Reshaping a minibinder against peflin

The starting design is an 82-residue helical minibinder that lays its second and third helices against the target, peflin.

Target sequence: MIGMFDRDRNGTINFNEFAALWKYIQDWRNCFERFDRDRSGNIDANELNHALQTFGYNVSPAFCAVLVRKFDRSDARTMKLDDFIQCCVMIKSLTEAFRKKDTALRGTVKIHYEEFLEMVLENGIH

Starting binder: SRRAARALLRLIQERHEGRLREIAAELREAEESEDRRERANEEAQAIFYDEAQEMMRRGRLRLRDVVRAIIRFLDYLEELAR

The two are predicted to dock like this:
């Protein structure tokens, strides 16, 4: 999502794009409350896997464990709400970029090296 | 950065604390009025947008920091509404 916003010279965002981002974050925040079963403000790999599958992202539990470790600032094998939302935004952006090239819906794509680098730079982890 | 997101929240609090408390009170009292809740949310959104846009124009807030800043702001409003 963040990678889809206008990157003009001012580095600013118009109100319509902002309003869409605002609502998107509110929706994920509300969703997080349903997955944060112990109300700790943290989400584990199992909860992340459930959330991503609920939104149609077919990823393995092992992949979700890797994601949680990457965002885990407390060595508790969990991620905070803001990291969770950042992760979901990243996954959405990368999935959309992948789907534009996977027109046959095979789950695989053939891309040139520079094209791959561009995809990571525009949609990758920050 | 996390620092930029916290700086924006602090600036908003310094400039708009009184109005934000009124908005939070509206959110608390308007549980069953979707129209009042929507208006309060829209006003909070506008306040955030104006300050965030200015900080981005000055190079003090990056677009990637906006997500964290929105989350912190919404958390703050929720705390005020309790």
């Amino acid at each position: 999502m963040i990678g889809m916003f206008d990157r003009d010279r001012n580095g600013t965002i118009n109100f319509n794009e902002f309003a869409a981002l605002w609502k998107y974050i509110q929706d994920w925040r509300n969703c997080f409350e349903r997955f944060d079963r112990d109300r700790s403000g943290n989400i584990d790999a199992n909860e992340l896997n459930h959330a991503l599958q609920t939104f149609g992202y077919n990823v393995s539990p092992a992949f979700c464990a890797v994601l949680v470790r990457k965002f885990d600032r407390s060595d508790a094998r969990t991620m905070k709400l803001d990291d969770f939302i950042q992760c979901c935004v990243m996954i959405k952006s990368l999935t959309e970029a992948f789907r534009k090239k996977d027109t046959a819906l095979r789950g695989t794509v053939k891309i040139h090296y520079e094209e791959f680098l561009e995809m990571v730079l525009e949609n990758g982890i920050h | 950065s996390r620092r930029a997101a916290r700086a924006l929240l602090r600036l908003i609090q310094e400039r708009h604390e009184g109005r934000l408390r009124e908005i939070a009170a509206e959110l608390r009292e308007a549980e069953e009025s979707e129209d009042r809740r929507e208006r309060a949310n829209e006003e909070a959104q506008a306040i955030f947008y104006d300050e965030a846009q200015e900080m981005m124009r000055r190079g003090r807030l990056r677009l990637r920091d906006v997500v964290r800043a929105i989350i912190r702001f919404l958390d703050y409003l929720e705390e005020l509404a309790r």

Both helices meet a hydrophobic patch around peflin's F18 and W22. Binder helix 2 covers it with Q45, F48 and Y49 and continues along the target loop containing I13. Helix 3 contributes V67, I70 and L74, while its charged residues pair with the target's R29, D82 and D83.

All structures and outcomes here come from a computer model, with no experiment behind them. Each design adds mutations to the incumbent, the best binder so far.

Q: What do Q45M and M56N do on helix 2?

A: They make a better predicted binder, which becomes the incumbent. M45 keeps glutamine's contacts with target F18, A19 and W22 and adds F15, an aromatic setting that suits a flexible, nonpolar side chain. N56 stays against target I13, reaches F5 and hydrogen-bonds to the backbone of G11. Either mutation could account for the gain.

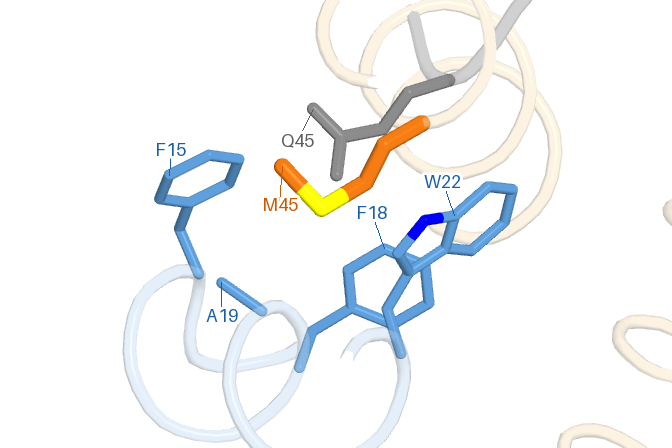
Q45M, with the old side chain in gray, the new in orange, and target F15, F18, A19 and W22 in blue. Only one of the repeated predictions is pictured each time, with dashes for its possible hydrogen bonds; the text follows the consensus of the predictions, so the two can differ.

Q: How about Q53L on helix 2 with D75I on helix 3?

A: Predicted binding is weaker, so the incumbent stays. Q53 rests on target T12 and I13 and hydrogen-bonds to the I13 backbone, whereas leucine finds no lasting contact. I75 gives up a salt bridge to target R29 and only grazes R29 and L81. Both swaps appear to sacrifice polar interactions for little packing.

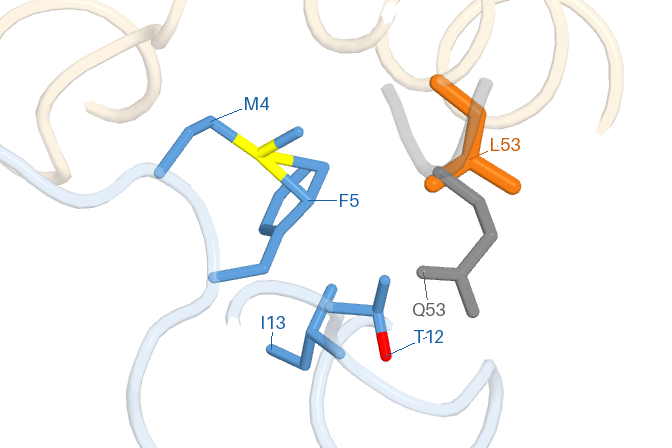
Q53L beside target M4, F5, T12 and I13.

Q: What happens when helix 2 takes F48V, Y49L and N56S?

A: The trio is predicted to be tolerated, but is not kept. V48 still meets target F18 and W22, and S56 preserves the bond to G11. L49 loses tyrosine's hydrogen bond to the target backbone yet still covers I13, F15 and F18, suggesting that packing matters more here than the hydroxyl.

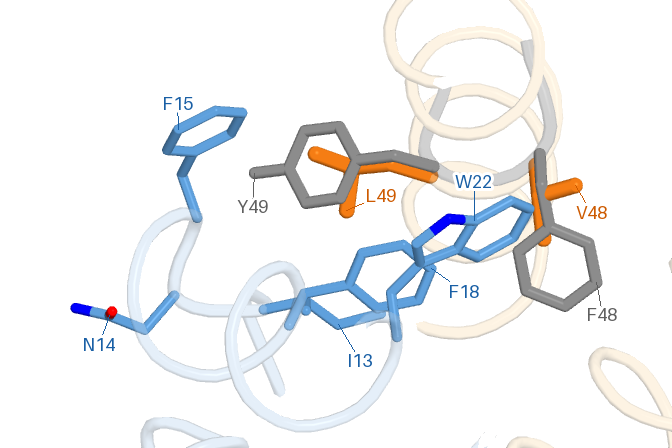
Y49L and F48V with target I13, F15, F18 and W22.

Q: How do N41L, Q53E and V67I fare?

A: Predicted binding is about the same, and the incumbent holds. L41 cannot make asparagine's hydrogen bonds to target W22 and Q26. E53 reproduces glutamine's loop contacts, and the larger I67 adds target I85 to valine's partners. Losses and gains may cancel, or each may be small.

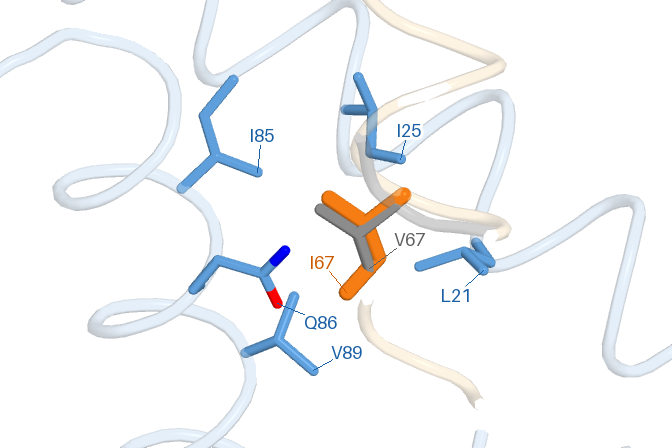
V67I among target L21, I25, I85, Q86 and V89.

Q: What follows from N56I and I70Y?

A: This is a far poorer predicted binder, and it is dropped. I70 sits centrally against target F18, L21, W22 and I25, while tyrosine retains only W22 and I25. The binder shifts, and its N41 loses its hydrogen bonds. The ring is probably too bulky, though I56 also forfeits the bond to target G11.

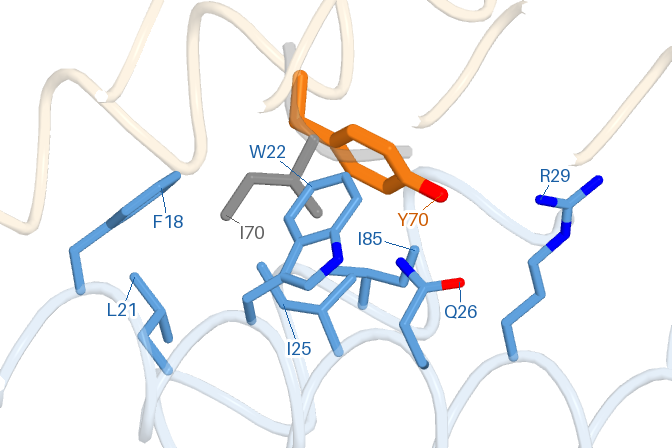
I70Y with target F18, L21, W22 and I25.

Q: What if V67I is paired with N41M?

A: The pair is predicted to be harmless, with no gain to carry forward. I67 again reaches target I85. M41 lies against target W22 in place of hydrogen-bonding to W22 and Q26, so those bonds seem dispensable in this setting.

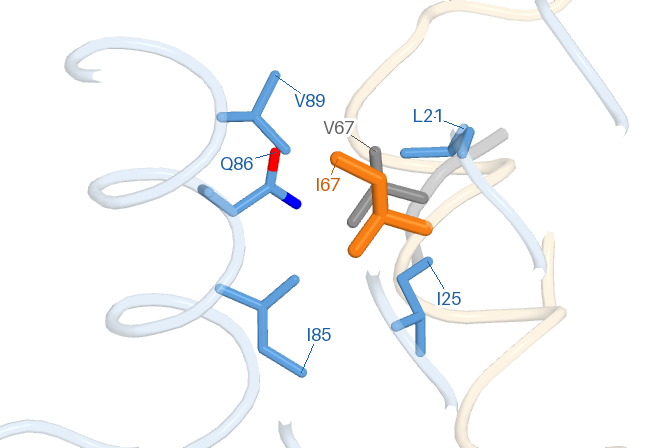
V67I facing target L21, I25, I85, Q86 and V89.

Q: What comes of D35A, F48A and I71N?

A: Predicted binding is stronger, and this design is the new incumbent. On helix 3, N71 trades a nonpolar contact with target I85 for hydrogen bonds to R29 and D82, plausibly a better match for that charged edge. On helix 2, A48 keeps target F18 but leaves W22, which binder A44 now touches. Position 35 has no stable target contact before or after. No mutation is tested alone, so the credit stays with the set.

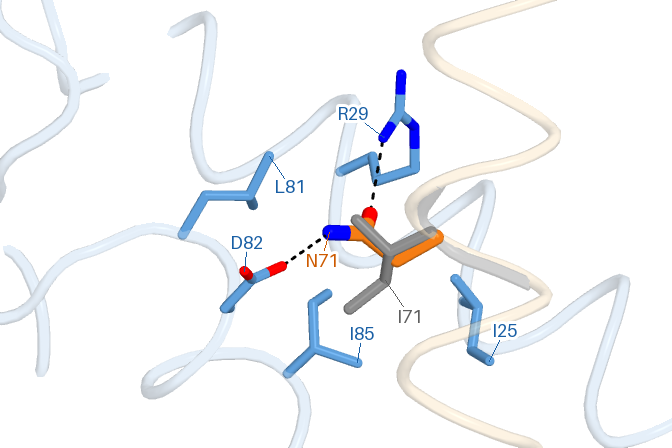
I71N near target I25, R29, L81, D82 and I85.

Q: How does this incumbent respond to N56R and V67I?

A: It becomes less likely to bind, by the model, and neither mutation is kept. R56 still touches target I13, but its hydrogen bond moves from the backbone of G11 to that of D8. I67 adds target I85, as it does in the earlier tolerated designs, making the long, charged arginine the likelier cause.

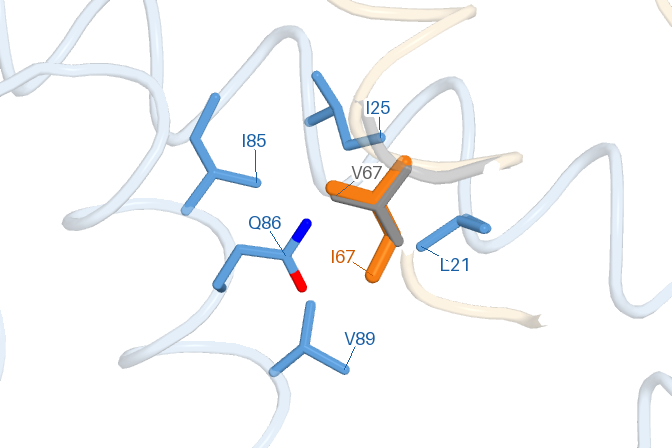
V67I surrounded by target L21, I25, I85, Q86 and V89.

Q: And Q53N together with N56R and V67I?

A: The set is predicted to be harmful and is discarded. The shorter N53 keeps the hydrogen bond to target I13 but loses the packing on T12 and I13. R56 again bonds to target D8, and its added contacts with F5 and G11, like I67's with I85, apparently do not compensate.

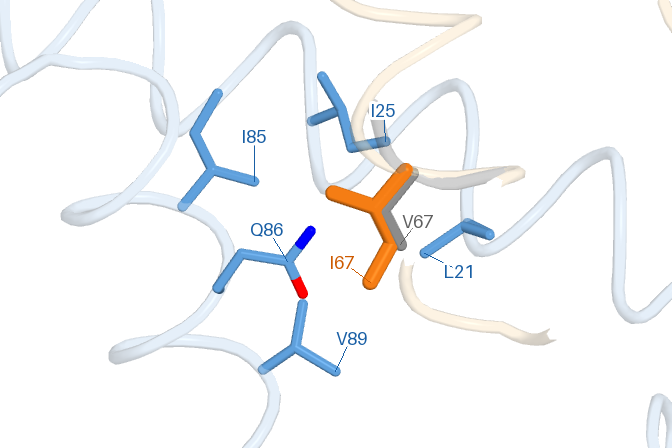
V67I shown with target L21, I25, I85, Q86 and V89.

Q: What about N56R with L74F?

A: Predicted binding weakens, leaving the incumbent in place. On helix 3, F74 keeps leucine's contacts with target W22, Q26 and R29 and adds I25. R56 now bonds to the target backbone at D6 and R9 instead of G11. Its recurrence in weaker designs suggests that arginine suits this loop poorly.

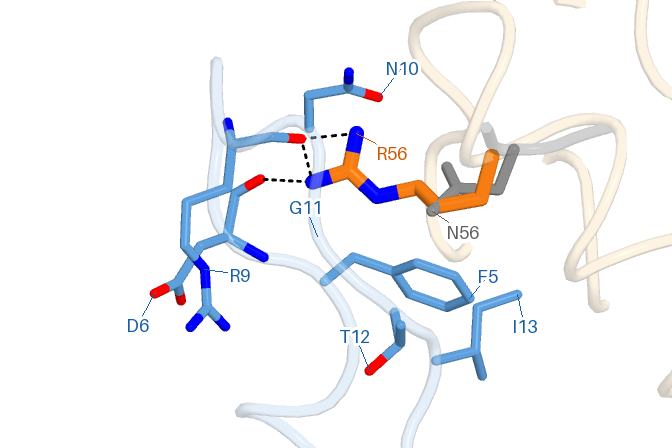
N56R beside target D6, R9, G11 and I13.

Q: How does helix 3 take V66W and V67Y?

A: The result is a poorer predicted binder and is set aside. W66 keeps target F18 but exchanges F5 for I13, while Y67 gains I85 and loses L21 and Q86. Binder Y49 and Q53 both stop packing against target I13, so the larger rings may be crowding helix 2 at the loop.

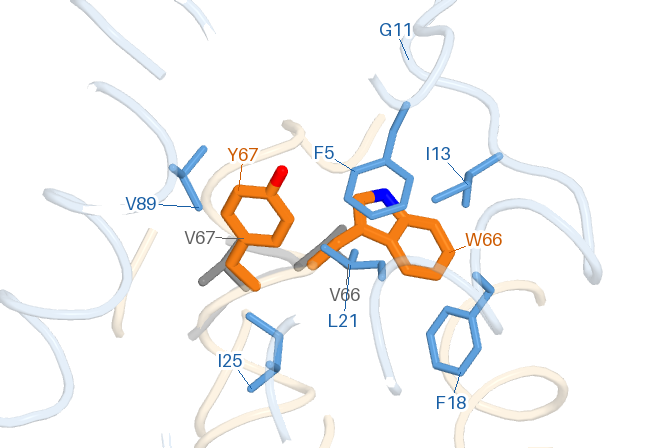
V66W and V67Y with target F5, I13, F18, L21, I25 and V89.

Q: What is the effect of E42A, D50E and L63M?

A: Predicted binding is essentially unchanged, so the incumbent remains. Positions 42 and 50 on helix 2 make no persistent target contact with either side chain. On helix 3, M63 holds target F5 but lets go of M1 and M4, a loss that new contacts from binder A48 and N71 may offset.

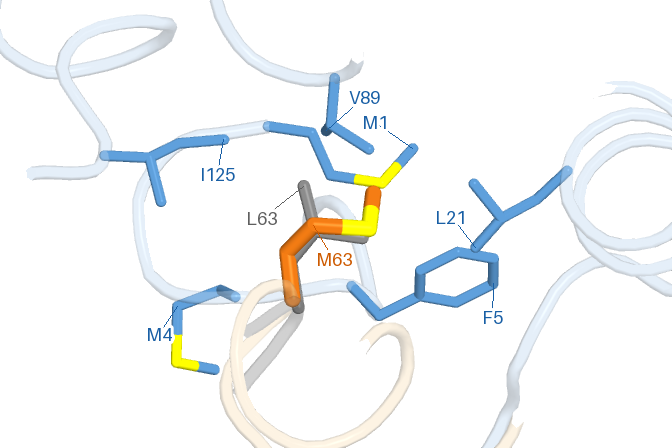
L63M near target M1, M4 and F5.

Q: Where do Q53Y, R64Q and N71W lead?

A: They are predicted to be severely damaging and are not adopted. Y53 loses the hydrogen bond to target I13, and Q64 loses H126. W71 lies against target I25, R29, L81 and I85 but gives up the bonds to R29 and D82. Binder N56 also loses its bond to the loop. Extra nonpolar contact seems a poor substitute for these polar links.

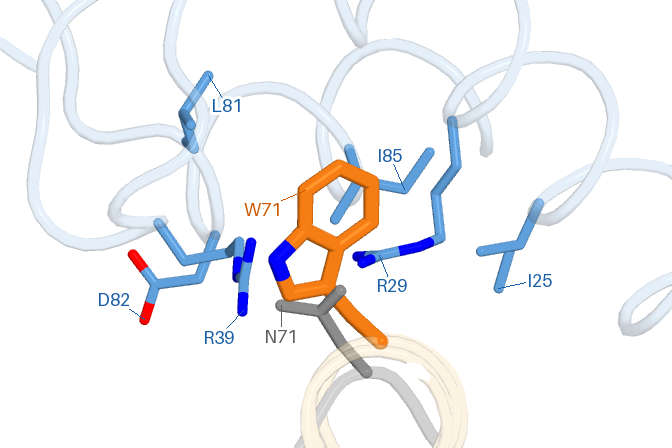
N71W among target I25, R29, L81, D82 and I85.

Q: What do Q53D, N56M and L63M bring?

A: The model finds this design less likely to bind, and the incumbent stands. D53 only brushes target I13, probably because it lacks the reach of glutamine or glutamate. M56 lies along the target loop without bonding to G11, and M63 exchanges target M1 and M4 for I13.

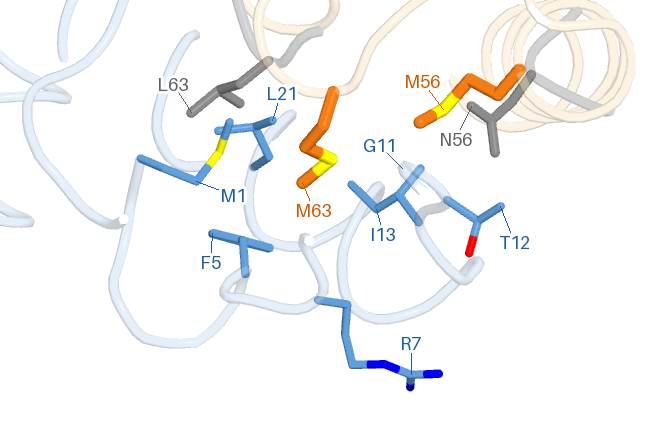
L63M and N56M with target M1, F5, G11, T12 and I13.

Q: How do Y49V, R64K and V66W compare?

A: They give a poorer predicted binder, which is dropped. V49 retains target F15 and F18 but loses I13, which the tolerated leucine still reaches. K64 touches target H126 without arginine's hydrogen bond, and W66 trades F18 for I13. Any of these losses could contribute.

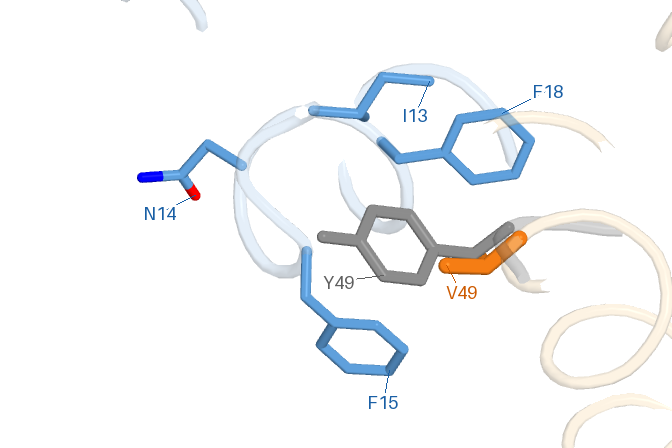
Y49V beside target I13, N14, F15 and F18.

Q: What happens with I70W and L74I on helix 3?

A: Predicted binding is much weaker, so the incumbent stays. W70 loses target L21, I74 loses Q26, and binder N41 no longer bonds to target W22 and Q26. The resemblance to the I70Y design suggests that a large ring disturbs this central patch, although neither design isolates position 70.

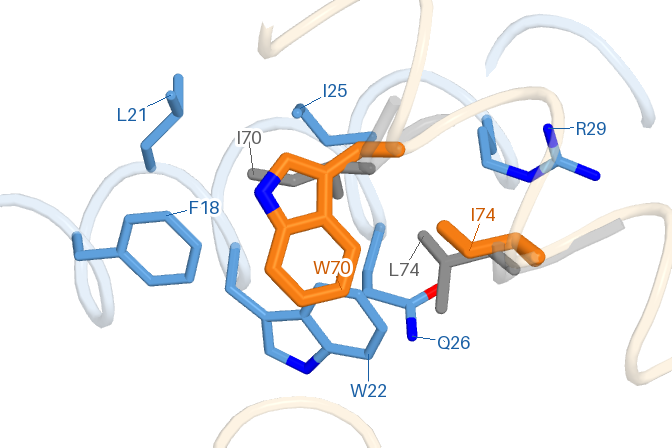
I70W and L74I against target F18, L21, W22, I25, Q26 and R29.

Q: What about Q53F, R64T and N71W?

A: The combination is predicted to be damaging and is not kept. F53 touches target I13 but has no side-chain group to bond with its backbone. T64 leaves target Q86 and H126 for I2. W71 again replaces hydrogen bonds with packing, and binder N56 loses its bond to target G11. The lost polar contacts are a likely cause.

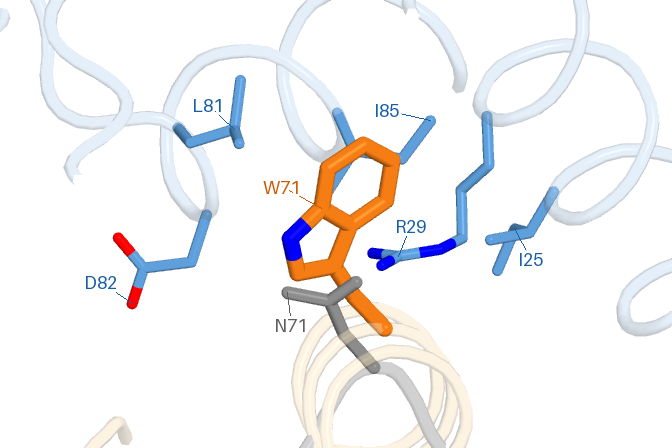
N71W next to target I25, R29, L81, D82 and I85.

Q: How do N56E and R64Q play out?

A: Binding is predicted to weaken, and the incumbent holds. E56 bonds to the target backbone at I13 instead of G11, while binder Q53 loses its own bond to I13, as though the two compete. Q64 makes only glancing contact with target Q86 and H126, where arginine forms hydrogen bonds.

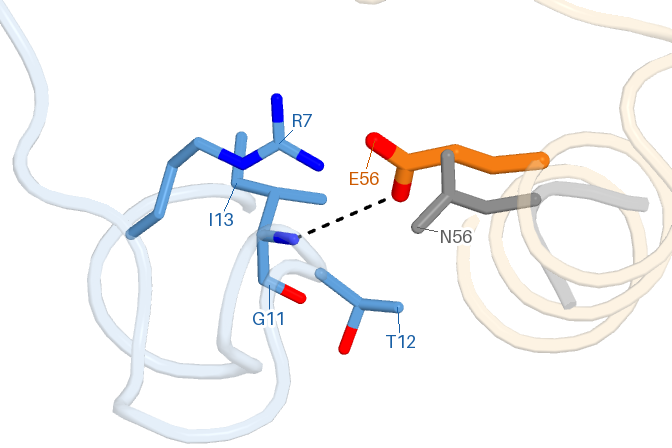
N56E alongside target R7, G11, T12 and I13.

Q: What results from Y49G, R64K and R72K?

A: This design is far less likely to bind, by the model, and is discarded. It cannot be placed reliably on peflin, so there are no new contacts to explain the result. Glycine removes the side chain covering target I13, F15 and F18 and tends to destabilize helices, making it a likelier cause than the two charge-preserving swaps.

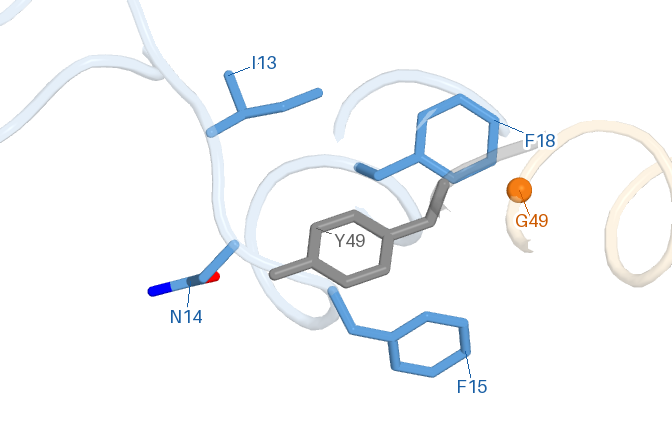
Y49G with target I13, N14, F15 and F18.

The best design overall carries D35A, Q45M, F48A, M56N and I71N. It is a far better predicted binder than the start, and its interface is modelled with confidence.

Final binder: SRRAARALLRLIQERHEGRLREIAAELREAEESEARRERANEEAMAIAYDEAQEMNRRGRLRLRDVVRAINRFLDYLEELAR

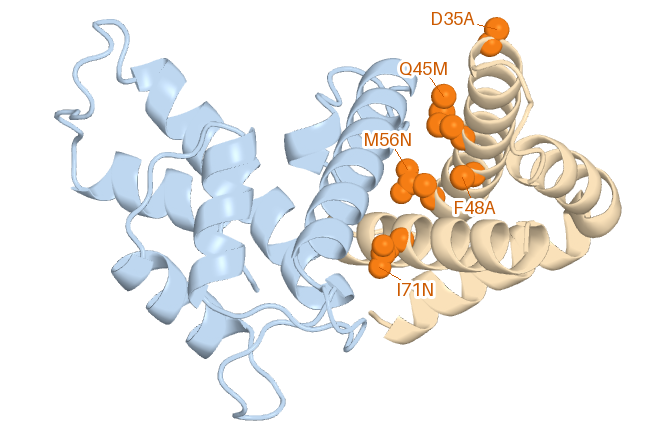
The final complex, with peflin in pale blue, the binder in pale orange and side chains that differ from the start as orange spheres.

The predictions favor a fitted nonpolar center over peflin's F15, F18, L21, W22 and I25, supplied by binder M45, Y49, V67, I70 and L74. Position 49 appears to need enough side chain to reach target I13, as tyrosine and leucine do, while position 48 can be small. Designs with large aromatic rings at 66, 67 and especially 70 fare worse, as does the one with glycine at 49.

Around that center, they favor polar side chains of suitable length: glutamine or glutamate at binder position 53 for the target's I13 backbone, asparagine or serine at 56 for G11, arginine at 64 for H126, asparagine at 71 for R29 and D82, and aspartate at 75 for R29. Because the mutations come in groups, these preferences are inferences. They argue against long side chains at 56 and against trading the hydrogen bonds at 53 and 71 for hydrophobic bulk.